The target is the bacterial thiamine biosynthesis protein ThiS.

Target sequence: MIITINGKKYSDYQEGITVMELIEKLNLHKKQIIVELNQLALIKKDYQTLSLKDGDSIEIVQIAAGG

Starting nanobody, numbered sequentially along the chain: QVQLVESGGGLVQPGGSLRLSCVASGFTFSPSSNFDMGWFRQAPGKEREGLSRIEVGGGGDTSYSDSVKGRFTISRDNAKNTVYLQMNSLKPEDTAVYYCARLDLDGDGDVYGAYWGQGTQVTVSS

Backbone model:
Amino acid sequence: MIITINGKKYSDYQEGITVMELIEKLNLHKKQIIVELNQLALIKKDYQTLSLKDGDSIEIVQIAAGG
Amino acid sequence: QVQLVESGGGLVQPGGSLRLSCVASGFTFSPSSNFDMGWFRQAPGKEREGLSRIEVGGGGDTSYSDSVKGRFTISRDNAKNTVYLQMNSLKPEDTAVYYCARLDLDGDGDVYGAYWGQGTQVTVSS
Repeated sequence: MIITINGKKYSDYQEGITVMELIEKLNLHKKQIIVELNQLALIKKDYQTLSLKDGDSIEIVQIAAGG
Repeated sequence: QVQLVESGGGLVQPGGSLRLSCVASGFTFSPSSNFDMGWFRQAPGKEREGLSRIEVGGGGDTSYSDSVKGRFTISRDNAKNTVYLQMNSLKPEDTAVYYCARLDLDGDGDVYGAYWGQGTQVTVSS
């Protein structure tokens, strides 16, 4: 599966991985973030139910949360 | 149509100051608003990062990333539909395109999405 994360292509993620699983693999699950899947903003409850497929594009932006 | 227009960028020497402005249209800042405003930046070859945010409704609470805390100040003027970023003690590492954003809140009060401005360039160099 080839997906794009923040404009860079990756080929080593398993097809059908959830958005939450990807966030956890990137060590972002404890951060305040915005996630857009194919230019659509996701609410946090969708992270566990939406799965990635070949050609998906994901944008992840960390928000200023203070230290 | 939500539109955000940043201004006030430019070239500045290390240790200098700049004040960025972001004028919003297509929506209104009000005490009952259920969104935040924020500043982000993206340096060449880096990912966009959040710098600061301010509540538009409620008490007007602010937050800052560690990289800018103590040097940058977010503020707003609801009557002008404008948010500001005062940047002091600028360093070469602050060189980036700076973006204003409206930050939409979900039912739990967490930010989930953003509307972005087009950005203003800030360059800190001798």

All structures and effects on binding described here are computed predictions, and none has been measured.

## Variant 1: L103I

The CDR3 mutation L103I improves predicted binding over the starting design. Leu103 only grazes target Ile34, whereas Ile103 rests against target Ile63, so the β-branched shape may fit this hydrophobic surface better.

Other contacts shift and may contribute. Binder Phe40 now meets target Ile34, and binder Arg53 and Asp110 gain hydrogen bonds to the target's Ala64 backbone and Gln32, respectively. Binder Glu47 loses its hydrogen bond to target Asn6, while binder Val111 and Tyr112 lose their respective contacts with target Ile34 and Ala41. This variant becomes the running best.

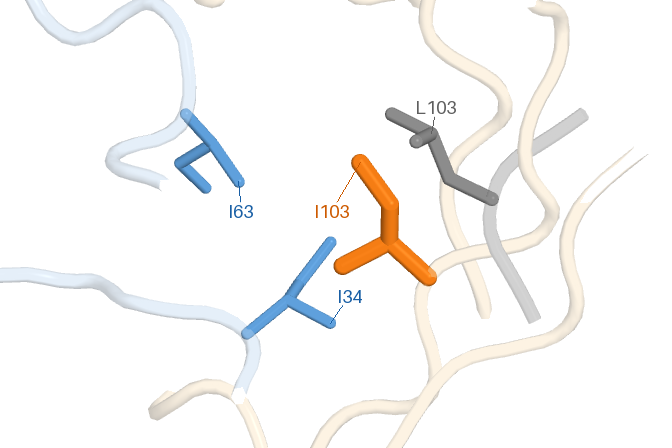
L103I with target Ile34 and Ile63, showing the old side chain in gray, the new one in orange and target residues in blue. The close-ups each come from a single predicted structure, whose polar contacts are dashed; a bond that most other predictions lack is treated as absent in the text.

## Variant 2: R53H

With R53H added in CDR2, the nanobody is predicted to bind more tightly. Arg53 lies against target Ile63 and hydrogen-bonds to the backbone of target Ala64. His53 keeps these interactions and also packs against Ala64, although binder Tyr112 loses its packing with target Lys44. The compact imidazole ring plausibly combines a polar contact with a closer fit. R53H is carried forward.

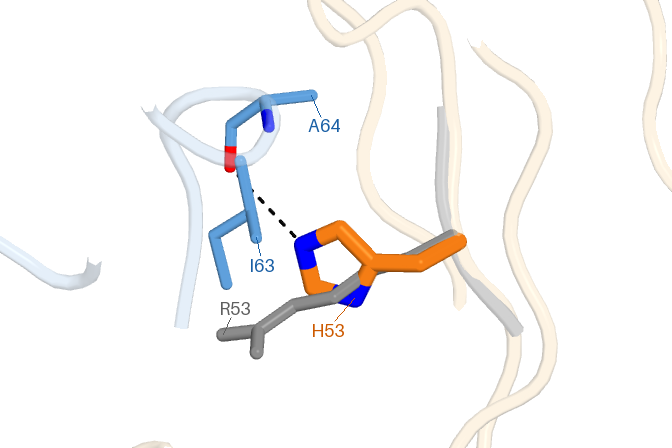
R53H with target Ile63 and Ala64.

## Variant 3: F29L

F29L, in CDR1, leaves predicted binding essentially unchanged. Neither phenylalanine nor leucine makes a persistent contact with the target, which probably explains the indifference. Binder Tyr112 regains its packing with target Lys44 without evident benefit, and the running best keeps Phe29.

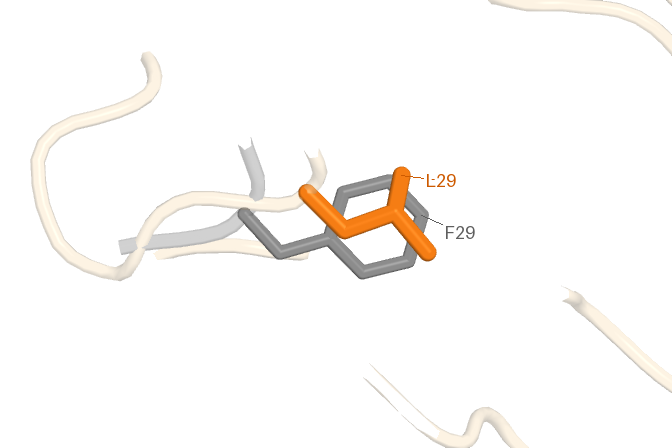
F29L, with no target residue near enough to be drawn.

## Variant 4: A114F

A114F, in CDR3, is predicted to be highly damaging. Ala114 contacts target Ile34, and the phenyl ring extends this to target Val35, Glu36 and Ala41. Nearby loop contacts rearrange: binder Asp110 and Val111 lose their hydrogen bonds to target Gln32, while the backbone of binder Gly109 gains one. The bulky ring appears to add contact at the expense of the loop's fit. Ala114 is retained.

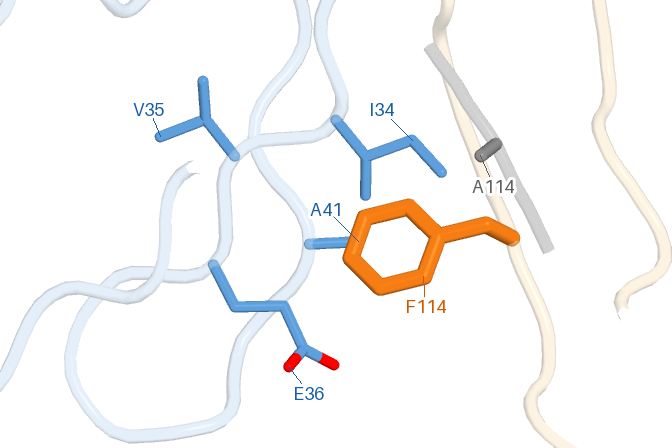
A114F with target Ile34, Val35, Glu36 and Ala41.

## Variant 5: Y112F

The CDR3 variant Y112F ranks far worse than the running best. Tyr112 sits against target Ile43 and forms a main-chain hydrogen bond with the backbone of target Lys44. Phe112 merely brushes target Leu42, Ile43 and Lys44, and binder Asp110 and Val111 again lose their hydrogen bonds to target Gln32. Since only a hydroxyl is removed, a polar group here may help seat the loop. The mutation is not kept.

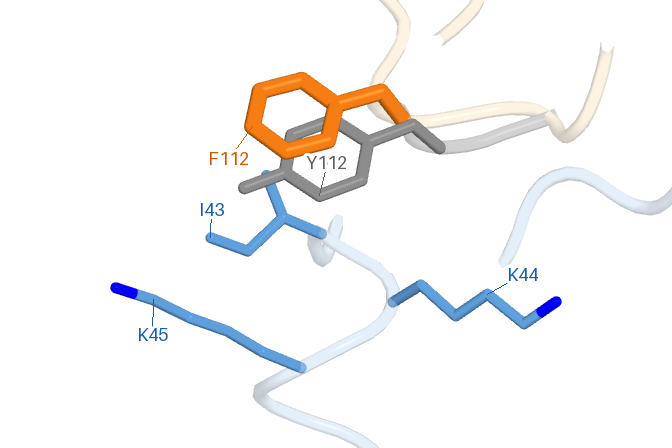
Y112F with target Ile43, Lys44 and Lys45.

## Variant 6: Y112L

The predicted effect of Y112L is strongly negative. Leucine preserves the backbone hydrogen bond with target Lys44 but lacks tyrosine's contact with target Ile43, and binder Asp110 no longer packs against target Gln32. The backbone bond therefore seems insufficient when the side chain is purely hydrophobic. The running best is unchanged.

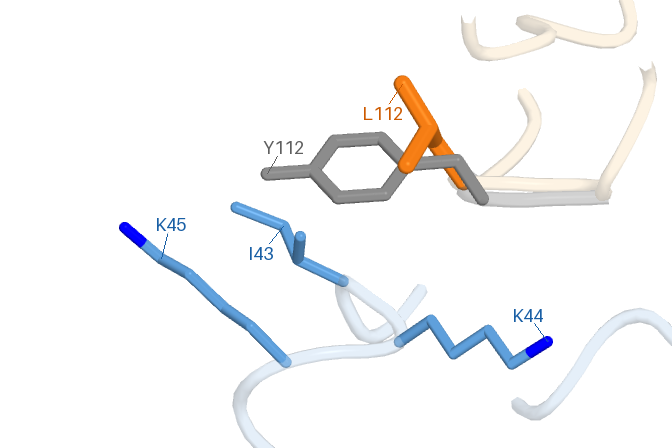
Y112L with target Ile43, Lys44 and Lys45.

## Variant 7: Y112N

Y112N is predicted to be advantageous. In place of tyrosine's contact with target Ile43 and its main-chain bond, Asn112 uses its side chain to hydrogen-bond to the backbone of target Lys44, and it also lies against that residue. Binder Asp106 gains a salt bridge to the same lysine.

Taken with the phenylalanine and leucine variants, this suggests that polarity matters more at position 112 than aromaticity or bulk. Y112N joins L103I and R53H in the running best.

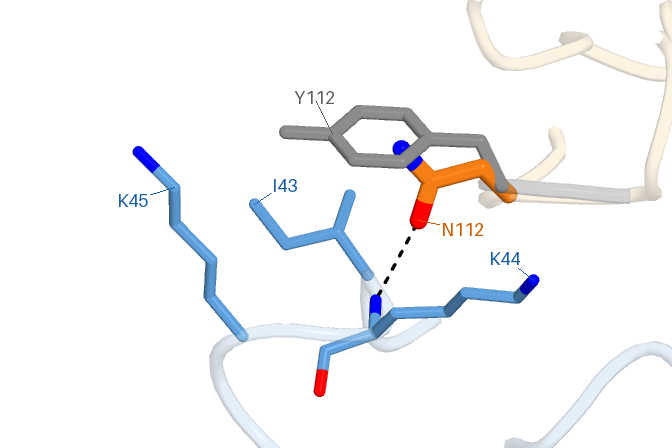
Y112N with target Ile43, Lys44 and Lys45.

## Variant 8: I103M

Predicted binding is reduced by I103M in CDR3. Both side chains contact target Ile63 and nothing changes elsewhere, so the contacts do not explain the difference. A preference for a more constrained, β-branched side chain would fit isoleucine's advantage over both methionine and leucine. Ile103 stays.

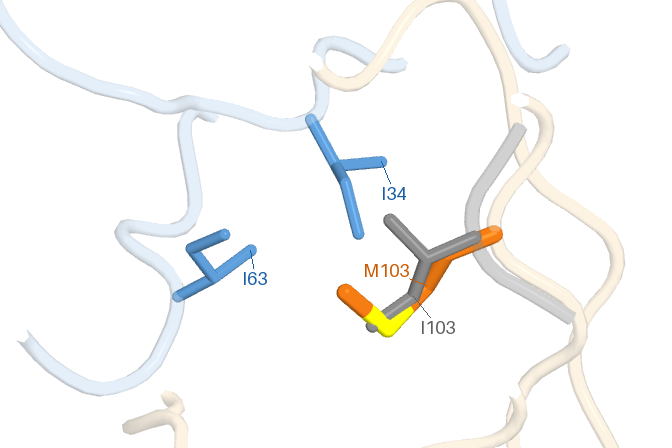
I103M with target Ile34 and Ile63.

## Variant 9: D110N

D110N, in CDR3, is predicted to be tolerated, with no clear gain or loss. Like aspartate, the neutral amide touches target Gln32 and hydrogen-bonds to it, but the salt bridge with target Lys44 disappears. The charge at position 110 thus appears dispensable, perhaps because binder Asp106 still pairs with the lysine. The running best retains Asp110.

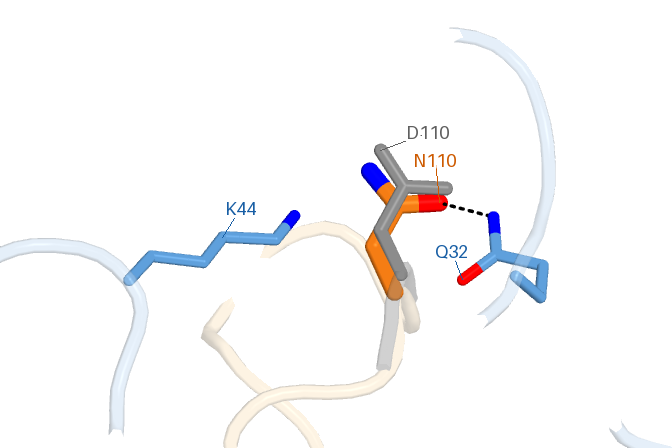
D110N with target Gln32 and Lys44.

## Variant 10: V111D

The CDR3 mutation V111D ranks far worse. Val111 nestles against target Gln32 and Ile63, and its backbone hydrogen-bonds to Gln32. The variant cannot be placed reliably on the target, so its contacts are unknown. A likely cost is stripping water from a carboxylate beside the hydrophobic Ile63. The mutation is dropped.

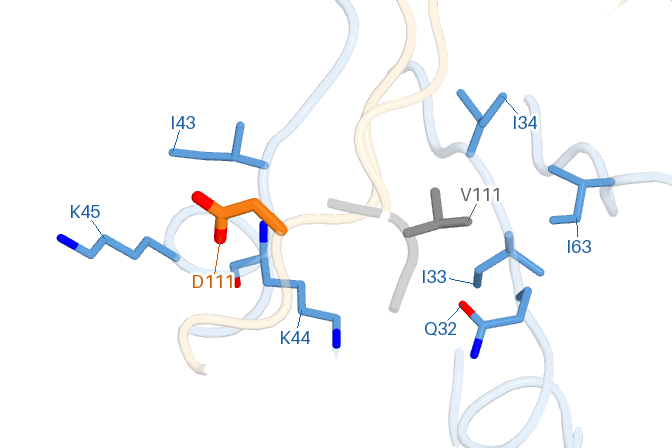
V111D laid onto the earlier design's pose, with target residues including Gln32, Ile34, Lys44 and Ile63.

## Variant 11: D106E

With D106E in CDR3, the nanobody is predicted to bind more weakly. Glutamate and aspartate each form a salt bridge with target Lys44, leaving no obvious cause in the contacts. The longer side chain may be more costly to hold in position. Asp106 is kept.

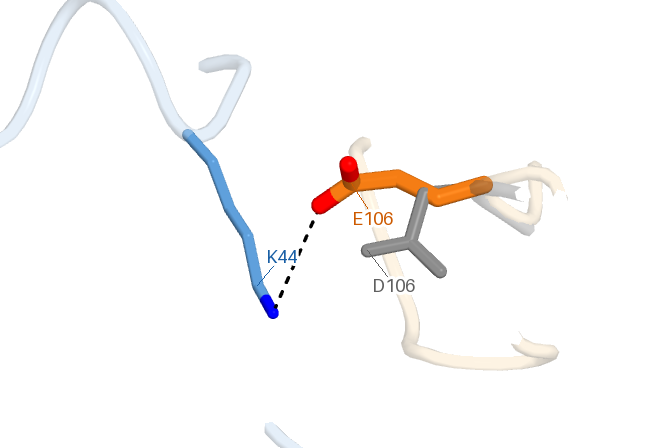
D106E with target Lys44.

## Variant 12: V111K

V111K sharply reduces predicted binding. No dependable model of the complex emerges to show what replaces valine's contacts with target Gln32 and Ile63. Because both lysine and aspartate fare badly, the problem is probably the loss of a compact nonpolar side chain, whatever the sign of the charge. Val111 remains.

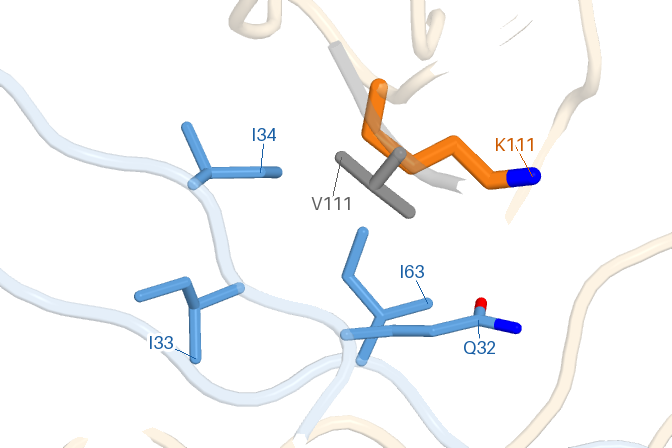
V111K with target Gln32, Ile33, Ile34 and Ile63.

## Variant 13: A114M

A114M has a large negative predicted effect. The alanine methyl group sits against target Ile34, whereas the methionine variant's binding arrangement is uncertain. Together with A114F, this suggests that there is little room here for a large side chain, even a flexible one. The running best keeps Ala114.

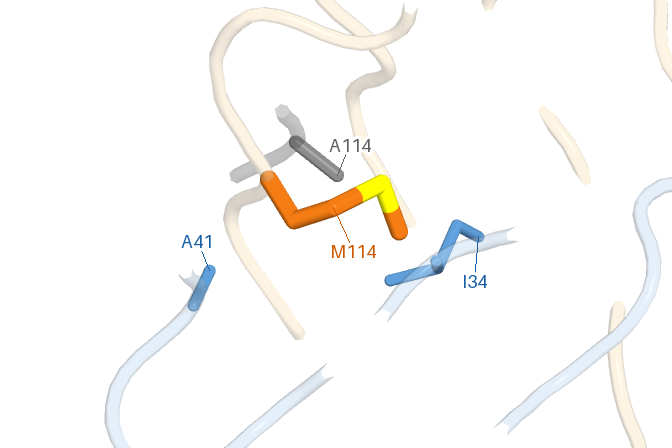
A114M with target Ile34 and Ala41.

## Variant 14: H53F

The CDR2 variant H53F is predicted to bind much more weakly. Phenylalanine maintains histidine's contact with target Ile63 but loses both the packing and the hydrogen bond at target Ala64. Arginine and histidine can each donate a hydrogen bond to that backbone and a phenyl ring cannot, which points to the polar interaction as important. His53 is retained.

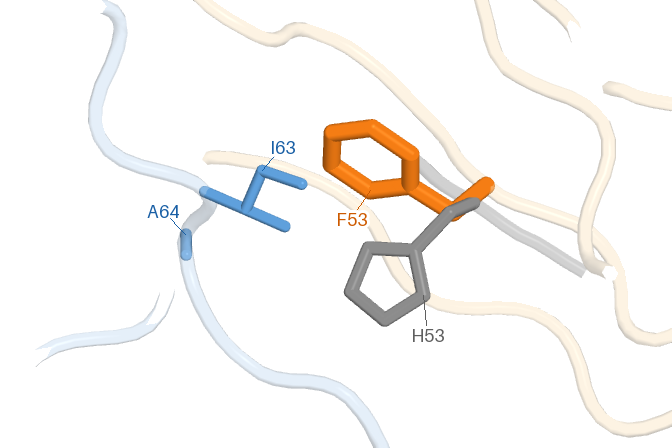
H53F with target Ile63 and Ala64.

## Variant 15: V111H

V111H is predicted to be severely damaging. Valine's fit against target Gln32 and Ile63 gives way to a complex too uncertain to interpret. Histidine is usually neutral, so charge alone is unlikely to explain this position's sensitivity, and size or polarity probably matters too. The mutation is not carried forward.

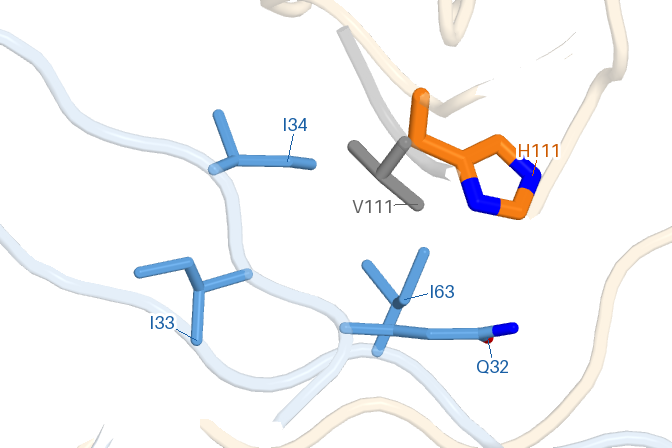
V111H with target Gln32, Ile33, Ile34 and Ile63.

## Variant 16: G113F

G113F, in CDR3, ranks far worse than the running best. Gly113 only skims target Leu42 and Ile43, and phenylalanine makes fuller contact with them. However, binder Asp110 loses its packing and hydrogen bond with target Gln32, and the backbone of binder Val111 loses its bond to the same residue. As with A114F, added bulk may displace the loop, or the loop may need glycine's backbone freedom. Gly113 stays.

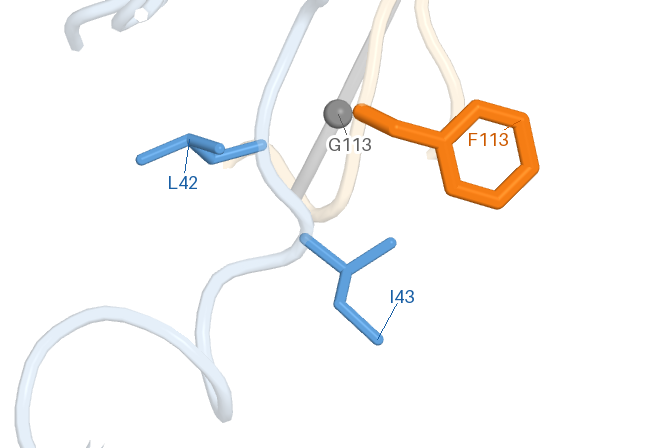
G113F with target Leu42 and Ile43.

## Resulting design

The overall best is variant 7, which carries R53H, L103I and Y112N. It ranks far better than the starting design, and its interface is predicted with confidence.

Final sequence: QVQLVESGGGLVQPGGSLRLSCVASGFTFSPSSNFDMGWFRQAPGKEREGLSHIEVGGGGDTSYSDSVKGRFTISRDNAKNTVYLQMNSLKPEDTAVYYCARIDLDGDGDVNGAYWGQGTQVTVSS

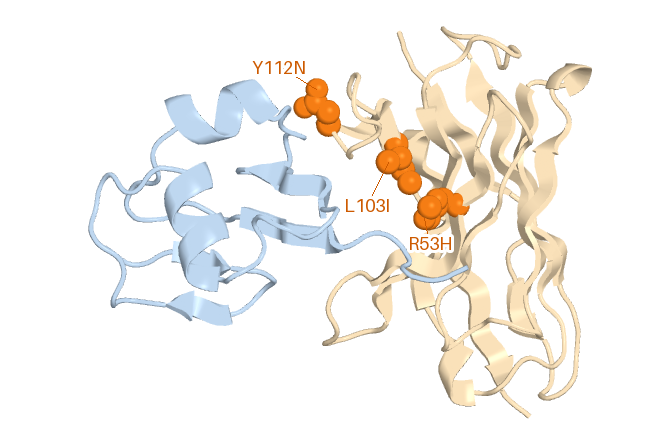
The whole final complex, with the target in pale blue, the binder in pale orange and side chains that differ from the start as orange spheres.

## What the predictions favor against ThiS

The predictions favor a binder that covers the hydrophobic surface formed by target Ile34, Val61 and Ile63. In CDR3, the preferred side chains are compact and nonpolar: isoleucine at 103, valine at 111 and alanine at 114. Framework Phe40 and Trp116 also cover this surface, with Trp116 hydrogen-bonding to target Glu36, although no variant tests their contribution.

Around that surface, short polar side chains are favored. Binder His53 and Asn112 hydrogen-bond to the target backbone at Ala64 and Lys44, respectively. Binder Asp106 pairs with target Lys44 and is preferred to glutamate. At binder position 110, either aspartate or asparagine serves to engage target Gln32.

The predictions disfavor charged or larger polar residues at binder position 111, purely hydrophobic replacements at 53 and 112, and bulky side chains at 113 and 114. Several of the most damaging mutations cost CDR3 its hydrogen bonds from positions 110 and 111 to target Gln32, even when they add contact elsewhere, so preserving the fit of this loop appears to matter more than enlarging the interface.